Mutations in a minibinder against the eIF3 subunit E PCI domain

Target, the PCI domain of Dictyostelium discoideum eukaryotic translation initiation factor 3 subunit E: VYFYNPESRSSLVDLLLEDKYLNAIQTTCPHILRYLAVAIIVNKKKQQSNVFQRILNALVRVVEQEAYVYRDPITQFISSLFVKFNFEDAQAQLILCEKVLKNDFFLNTCVDEFMENARVCVFETYCNILESIDIDMLCKNLRIDPESSEKWIVEAIRNTRFSAKIDSANNQIKMFTQHN

Starting binder, 64 residues: SEEEEDKRLLREAFFSYAKYINMETKEGYEKQLKVAEKILKRVKDEKNKEFIRRLIEFLKKKIQ

Here is the predicted structure of the unmutated complex.
């Protein structure tokens, strides 16, 4: 029910981020981390970037605290990408995430949205760490159709805070200094 | 109120699902099926009943 309605998704995220539910996750219900992580990622585009980053940072903290007792492809994706910056492992976990989501009663309706927003998260992490991004490597890692890759990259750059430009001669995305 | 009790029951169904289904085992699906069947008897709103019936059908397919 909550994941079928976009308005319900936002309400679920707000509910799960309340301190008492975060405490419940940490003490009795670590299995809820899968659903919280999915809800946060799916809701990414409806949040201001700074609000999303604060929520994501809180999620990452909980995922790391519970890593010993609870392991899930979705929490492993979060850890690999945002904590370890291990893009190869993050890609491997993301493939497993798609399978897990398709098989879940609550989450199967948001698979495509999760996968697309997760790819954007990976791209933004690349932009934050790297001065240049090889386009062939990006498309391979994110499984972007080569025919649609330029459109996808343009839209991703447009939606980021980073100043980036496609360098077609070198088949790269070049990063510039952040705006003030 | 009946609306608030239904919300509580739906939350209960979700939290138990998350707990039991994580490992994707027949035992987990069976445990959640029992919970879902109890919740179906107590839920009042017809839309909420239909949601729980869909969950029960899903769980039965996974057990087969």
């Amino acid at each position: 029910v909550y994941f079928y309605n976009p308005e319900s998704r936002s309400s679920l995220v707000d509910l799960l981020l309340e301190d008492k539910y975060l405490n419940a996750i940490q003490t009795t219900c670590p299995h809820i981390l899968r659903y919280l992580a999915v809800a946060i990622i799916v809701n990414k585009k409806k949040q201001q970037s700074n609000v999303f980053q604060r929520i994501l940072n809180a999620l990452v903290r909980v995922v790391e605290q519970e890593a010993y007792v609870y392991r899930d492809p979705i929490t492993q994706f979060i850890s690999s990408l945002f904590v370890k910056f291990n893009f190869e492992d993050a890609q491997a976990q993301l493939i497993l995430c798609e399978k897990v989501l398709k098989n879940d009663f609550f989450l199967n309706t948001c698979v495509d949205e999760f996968m697309e927003n997760a790819r954007v998260c990976v791209f933004e992490t690349y932009c934050n760490i790297l001065e240049s991004i090889d386009i062939d490597m990006l498309c391979k890692n994110l499984r972007i159709d080569p025919e649609s890759s330029e459109k996808w990259i343009v839209e991703a750059i447009r939606n980021t805070r980073f100043s980036a430009k496609i360098d077609s001669a070198n088949n790269q995305i070049k990063m510039f200094t952040q705006h003030n | 109120s009946e609306e608030e009790e239904d919300k509580r029951l739906l939350r209960e169904a979700f939290f138990s699902y998350a707990k039991y289904i994580n490992m994707e085992t027949k035992e987990g699906y069976e445990k959640q099926l029992k919970v879902a069947e109890k919740i179906l008897k107590r839920v009042k709103d017809e839309k909420n009943k239909e949601f729980i019936r869909r969950l029960i059908e899903f769980l039965k397919k996974k057990i087969q």

The target site combines helical residues, including Leu12, Leu15, Leu16, Tyr21, His31, Ile32, Tyr35, Asn103 and Phe106, with loop residues, including Val1 to Tyr4, Cys29, Asp104 and Phe105. The binder faces it with helix 1 (Phe14, Phe15, Tyr17, Ala18, Asn22) and helix 3 (Phe51, Arg54, Leu55, Phe58). All structures and binding effects here are computed, not measured. Each variant is built on and compared with the current lead, initially the starting binder. Mutated positions always belong to the binder.

Variant 1. Asn22→Asp + Phe51→Ala + Lys62→Ile. Asn22 touches target His31 and Tyr70, Phe51 packs against target Val1, Phe105 and Phe106, and Lys62 grazes target Asn103. The combination is predicted to impair binding severely, and no reliable pose emerges. Removing the Phe51 ring may empty a hydrophobic contact, though the three effects cannot be separated.

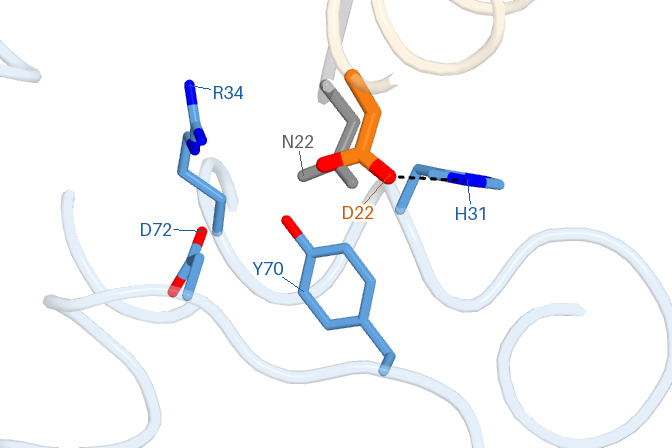
Asn22→Asp near target His31 and Tyr70, with the old side chain gray, the new one orange and target residues blue. Throughout, dashed lines are the polar contacts of just the one model drawn; only those that persist from model to model count as bonds in the text.

Variant 2. Phe58→Trp. This helix 3 ring lies against target Asn103 and Phe105. The mutation is predicted to impair binding. Tryptophan keeps Phe105 but trades Asn103 for Asp104, possibly a poorer fit for the larger ring in this setting.

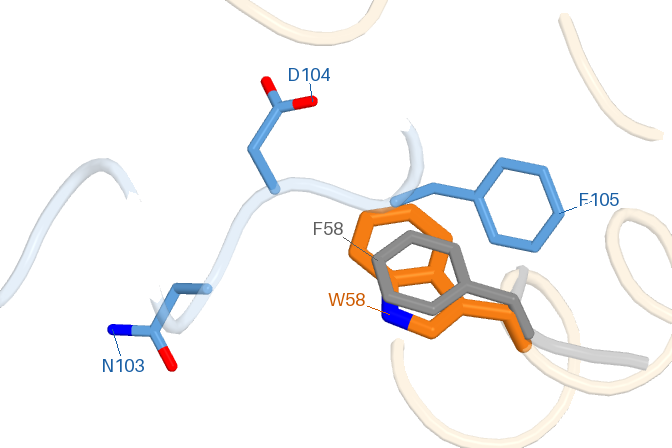
Phe58→Trp beside target Asn103, Asp104 and Phe105.

Variant 3. Ala18→Val. The alanine methyl group meets target His31 and Tyr35. Predicted binding is essentially unchanged. Valine additionally reaches target Ile32, and binder Asn22 gains a hydrogen bond to His31, but binder Phe14 loses Ile32, so the changes may cancel.

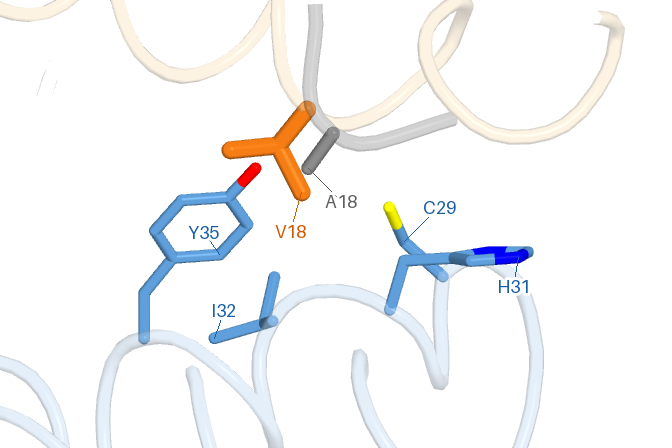
Ala18→Val among target His31, Ile32 and Tyr35.

Variant 4. Phe14→Arg + Asn22→Gln + Phe51→Arg. Phe14 rests on target Ile32, Tyr35 and Phe106, Asn22 on His31 and Tyr70, and Phe51 on Val1, Phe105 and Phe106. This set is predicted to impair binding greatly, leaving the binder's placement uncertain. Charged side chains probably suit the nonpolar surface around Phe106 poorly.

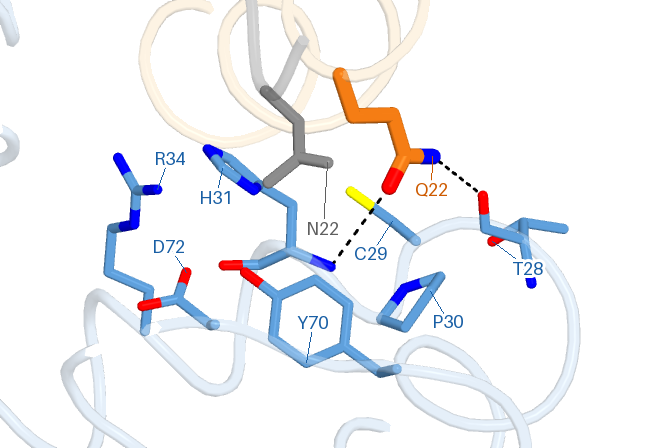
Asn22→Gln with target His31, Arg34 and Tyr70.

Variant 5. Tyr17→Trp + Asn22→Pro + Leu55→Phe. Tyr17 packs against target Tyr35, Asp104, Phe105 and Phe106, and hydrogen-bonds to Asp104 and the Phe105 backbone. Asn22 contacts target His31 and Tyr70, and Leu55 contacts Phe105. Together the mutations are predicted to impair binding sharply, and no dependable complex is modelled. Loss of the tyrosine hydroxyl and a proline in helix 1 are both plausible causes.

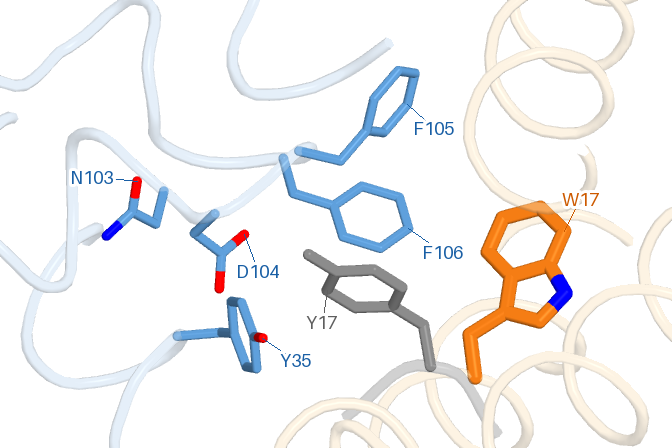
Tyr17→Trp beside target Tyr35, Asp104, Phe105 and Phe106.

Variant 6. Lys19→Arg + Phe51→Leu + Lys62→Arg. The lysines only brush target His31 and Asn103, respectively, whereas Phe51 engages Val1, Phe105 and Phe106. The variant is predicted to impair binding. Arg19 now contacts His31, which binder Asn22 leaves, and Arg62 hydrogen-bonds to the Asn103 backbone. Leu51 retains only Phe105, and this reduced packing may outweigh the gains.

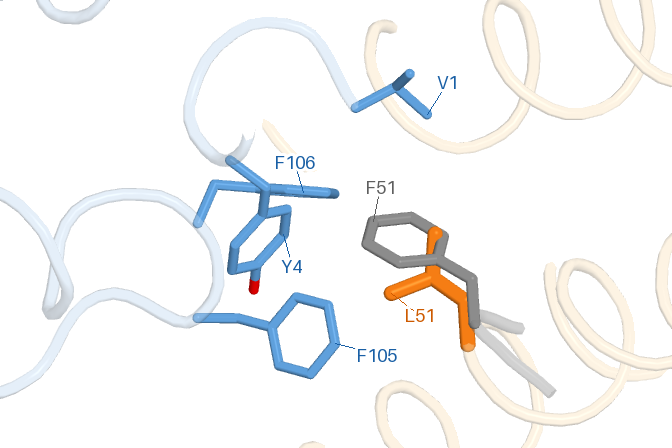
Phe51→Leu near target Val1, Phe105 and Phe106.

Variant 7. Phe51→Trp. The original ring bridges target Val1, Phe105 and Phe106. Enlarging it is predicted to impair binding. Tryptophan holds both phenylalanines but exchanges Val1 for target Tyr4, suggesting a less favorable seating of the ring.

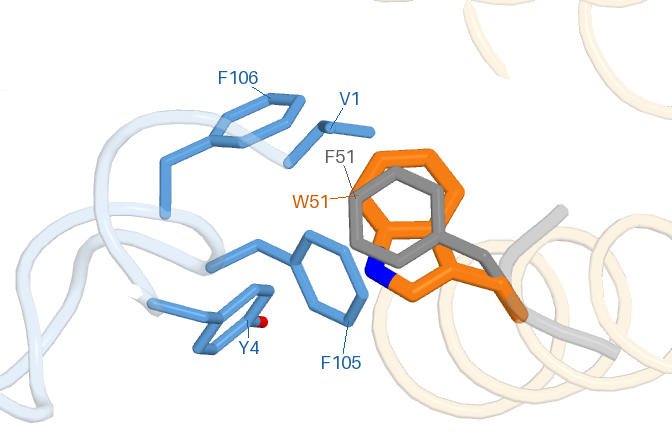
Phe51→Trp with target Val1, Tyr4, Phe105 and Phe106.

Variant 8. Leu10→Glu. This helix 1 leucine has no persistent target partner. Its replacement is predicted to impair binding. Glu10 touches target Val1 and binder Phe15 gains Leu16, while binder Phe14 loses Ile32. These contacts do not clearly explain the result.

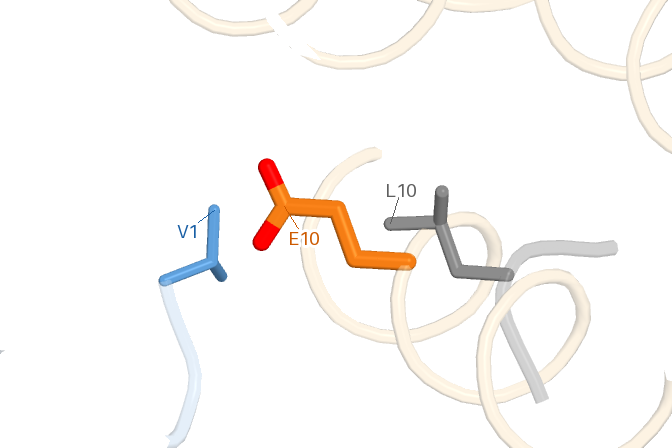
Leu10→Glu next to target Val1.

Variant 9. Phe14→Met + Tyr17→Ile + Phe58→Leu. Phe14 covers target Ile32, Tyr35 and Phe106, Tyr17 joins Tyr35 to the Asp104–Phe106 segment, and Phe58 meets Asn103 and Phe105. The changes are predicted to impair binding heavily, with no well-defined pose. Aliphatic side chains likely cannot replace so much ring packing, and isoleucine lacks the hydrogen-bonding hydroxyl.

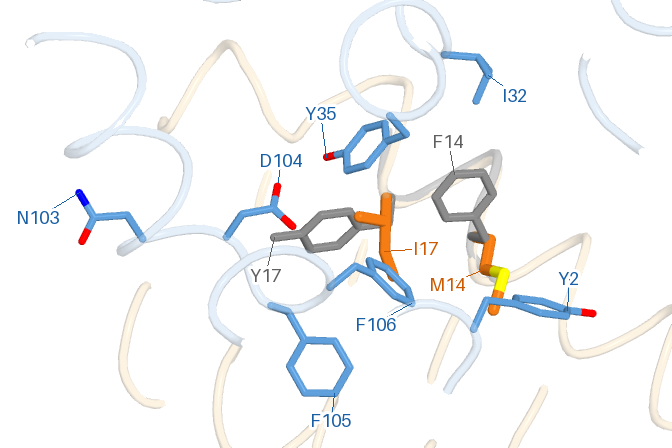
Phe14→Met and Tyr17→Ile, overlaid on the earlier design's pose, near target Ile32, Tyr35 and Asp104 to Phe106.

Variant 10. Leu10→Glu + Ala18→Val + Phe51→Trp. Leu10 lacks a stable partner, Ala18 touches target His31 and Tyr35, and Phe51 touches Val1, Phe105 and Phe106. The combination is predicted to improve binding and becomes the current lead, although no member helped alone. Glu10 meets target Tyr2, Val18 adds Ile32, and Trp51 now preserves Val1 along with both phenylalanines. Binder Phe14 exchanges Ile32 for Tyr2, and binder Phe15 gains target Leu15 and Leu16. The mutations may jointly seat the binder against a broader hydrophobic surface.

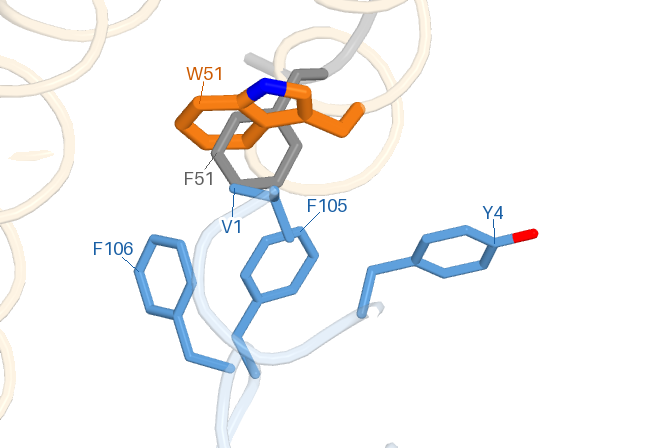
Phe51→Trp among target Val1, Tyr4, Phe105 and Phe106.

Variant 11. Glu10→Ile + Arg11→Ala + Val18→Gln. Glu10 contacts target Tyr2, Arg11 skims Tyr2 and Leu15, and Val18 nestles among His31, Ile32 and Tyr35. These substitutions are predicted to impair binding severely, and the modelled pose is unreliable. A longer, polar glutamine may fit badly in the space valine fills, but it is not tested alone.

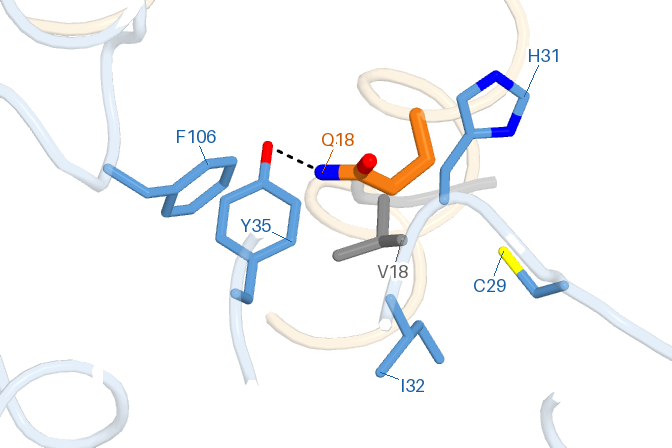
Val18→Gln facing target His31, Ile32 and Tyr35.

Variant 12. Phe58→Trp. In the current lead, Phe58 contacts only target Phe105. The prediction shows no appreciable change in binding. Tryptophan has the same partner and, unlike in variant 2, no Asn103 contact is there to lose, which may explain the tolerance.

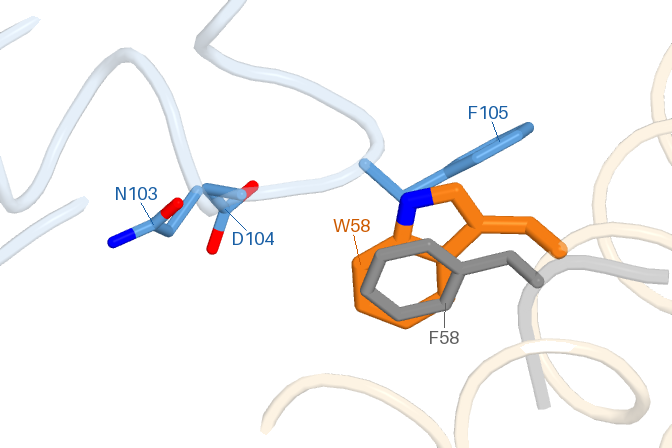
Phe58→Trp near target Asn103, Asp104 and Phe105.

Variant 13. Asn22→Ala. The asparagine lies against target His31. Shortening it is predicted to improve binding, and this variant becomes the current lead. Alanine keeps the same contact, so the benefit may come from its stronger preference for helical structure.

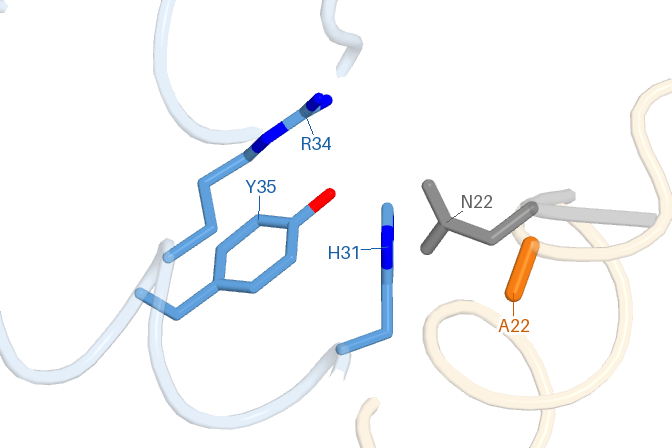
Asn22→Ala beside target His31, Arg34 and Tyr35.

Variant 14. Phe15→Glu + Ala22→Tyr + Arg54→Val. Phe15 packs against target Leu15, Leu16, Tyr21 and Ile32, and Ala22 touches His31. Arg54 hydrogen-bonds to target Tyr4 and lies along Phe105. The trio is predicted to impair binding greatly. Glu15 forms a salt bridge with target Lys20 and a hydrogen bond with Tyr21, Tyr22 adds Tyr70, and the binder Val18 backbone hydrogen-bonds to His31. However, position 15 gives up both leucines and Ile32, Val54 loses Tyr4, and binder Phe14 loses Tyr2 and Leu12. The new polar contacts apparently cannot offset these losses.

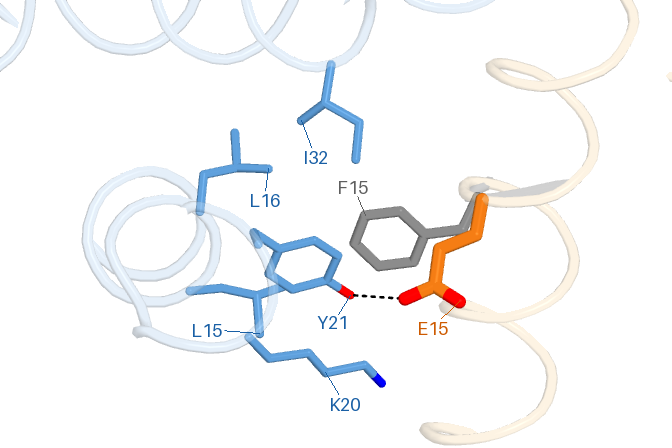
Phe15→Glu with target Leu15, Leu16, Lys20, Tyr21 and Ile32.

Variant 15. Arg11→Val + Phe14→Met + Phe15→Trp. Arg11 contacts target Leu15, Phe14 contacts Tyr2, Leu12, Tyr35 and Phe106, and Phe15 contacts Leu15, Leu16, Tyr21 and Ile32. This combination is predicted to impair binding drastically and yields no trustworthy pose. All the replacements are hydrophobic, suggesting that shape matters here as well.

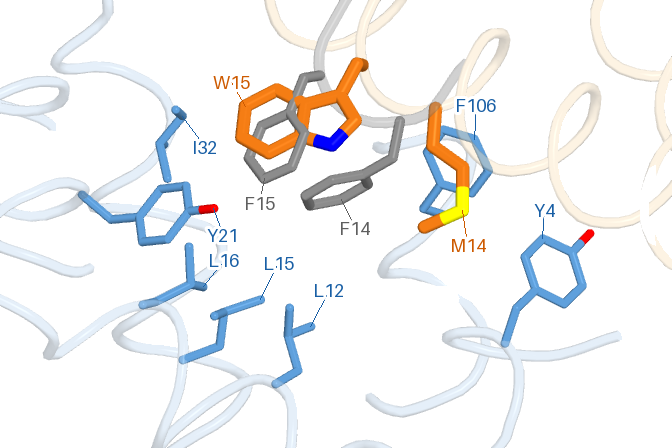
Phe14→Met and Phe15→Trp near target Leu12, Leu15, Leu16, Tyr21, Ile32 and Phe106.

Variant 16. Lys19→Tyr + Phe58→Trp. Lys19 scarcely reaches target Cys29, and Phe58 rests on Phe105. The pair is predicted to improve binding, and both mutations enter the current lead. Tyr19 packs against Cys29, while Trp58 spans Asp104 and Phe105, plausibly extending the covered surface. Trp58 alone was neutral in an earlier lead, but Tyr19 is never isolated, so the credit remains shared.

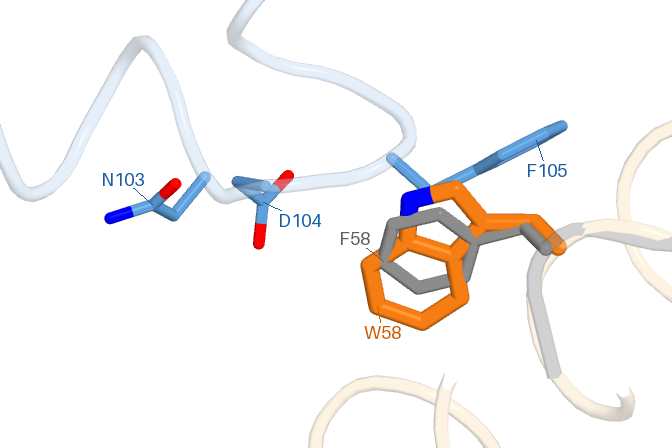
Phe58→Trp alongside target Asn103, Asp104 and Phe105.

Variant 17. Ala22→Arg. The alanine touches target His31. Predicted binding stays about level, and the lead retains alanine. Arginine keeps the His31 contact and also favors helices, so helix preference may matter more here than small size.

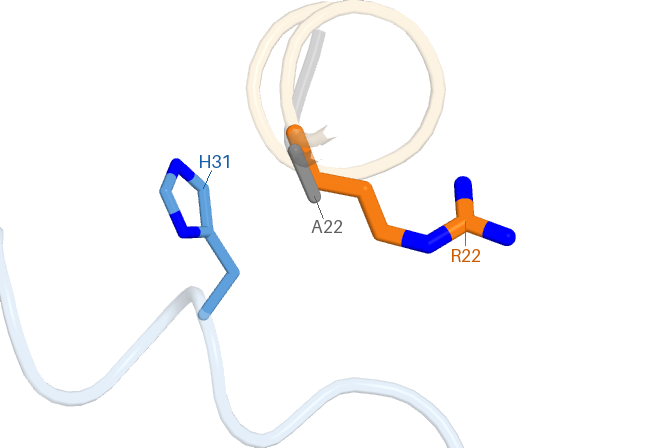
Ala22→Arg against target His31.

The best design overall is variant 16, carrying Leu10→Glu + Ala18→Val + Lys19→Tyr + Asn22→Ala + Phe51→Trp + Phe58→Trp. These mutations are predicted to improve binding greatly over the starting binder, and the interface is modelled with confidence.

Final binder: SEEEEDKRLEREAFFSYVYYIAMETKEGYEKQLKVAEKILKRVKDEKNKEWIRRLIEWLKKKIQ

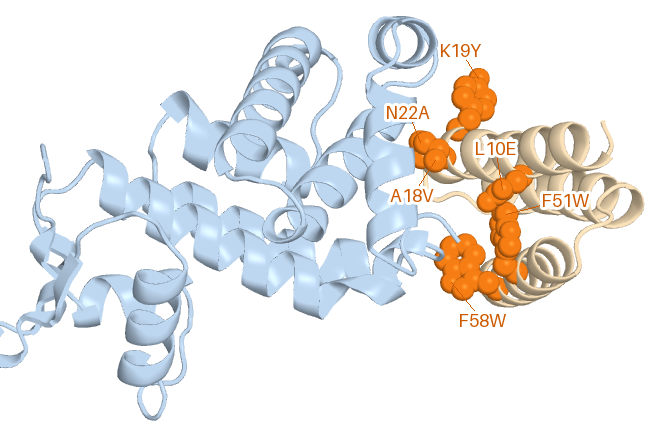
The final complex, with the target pale blue, the binder pale orange and side chains that differ from the start as orange spheres.

The predictions favor a largely aromatic binder face. On helix 1, Phe14 and Phe15 cover the target's leucines and neighboring aromatic rings, while Tyr17 supplies both packing and hydrogen bonds at target Asp104 and Phe105. Every variant replacing one of these fares far worse, though always alongside other mutations. Position 18 suits a compact nonpolar residue against target His31, Ile32 and Tyr35, position 19 accommodates tyrosine at Cys29, and position 22 favors a helix former such as alanine or arginine.

On helix 3, the predictions favor aromatic rings at 51 and 58, with Arg54 and Leu55 also gathered around target Phe105. Ring 51 does best when it also reaches target Val1 and Phe106. Glu10, Trp51 and Trp58 appear in improved designs only in combination, so such mutations are best judged in context. The changes to avoid, by these predictions, are those that replace the central rings with small, aliphatic or charged side chains, or that sacrifice hydrophobic packing for new polar contacts.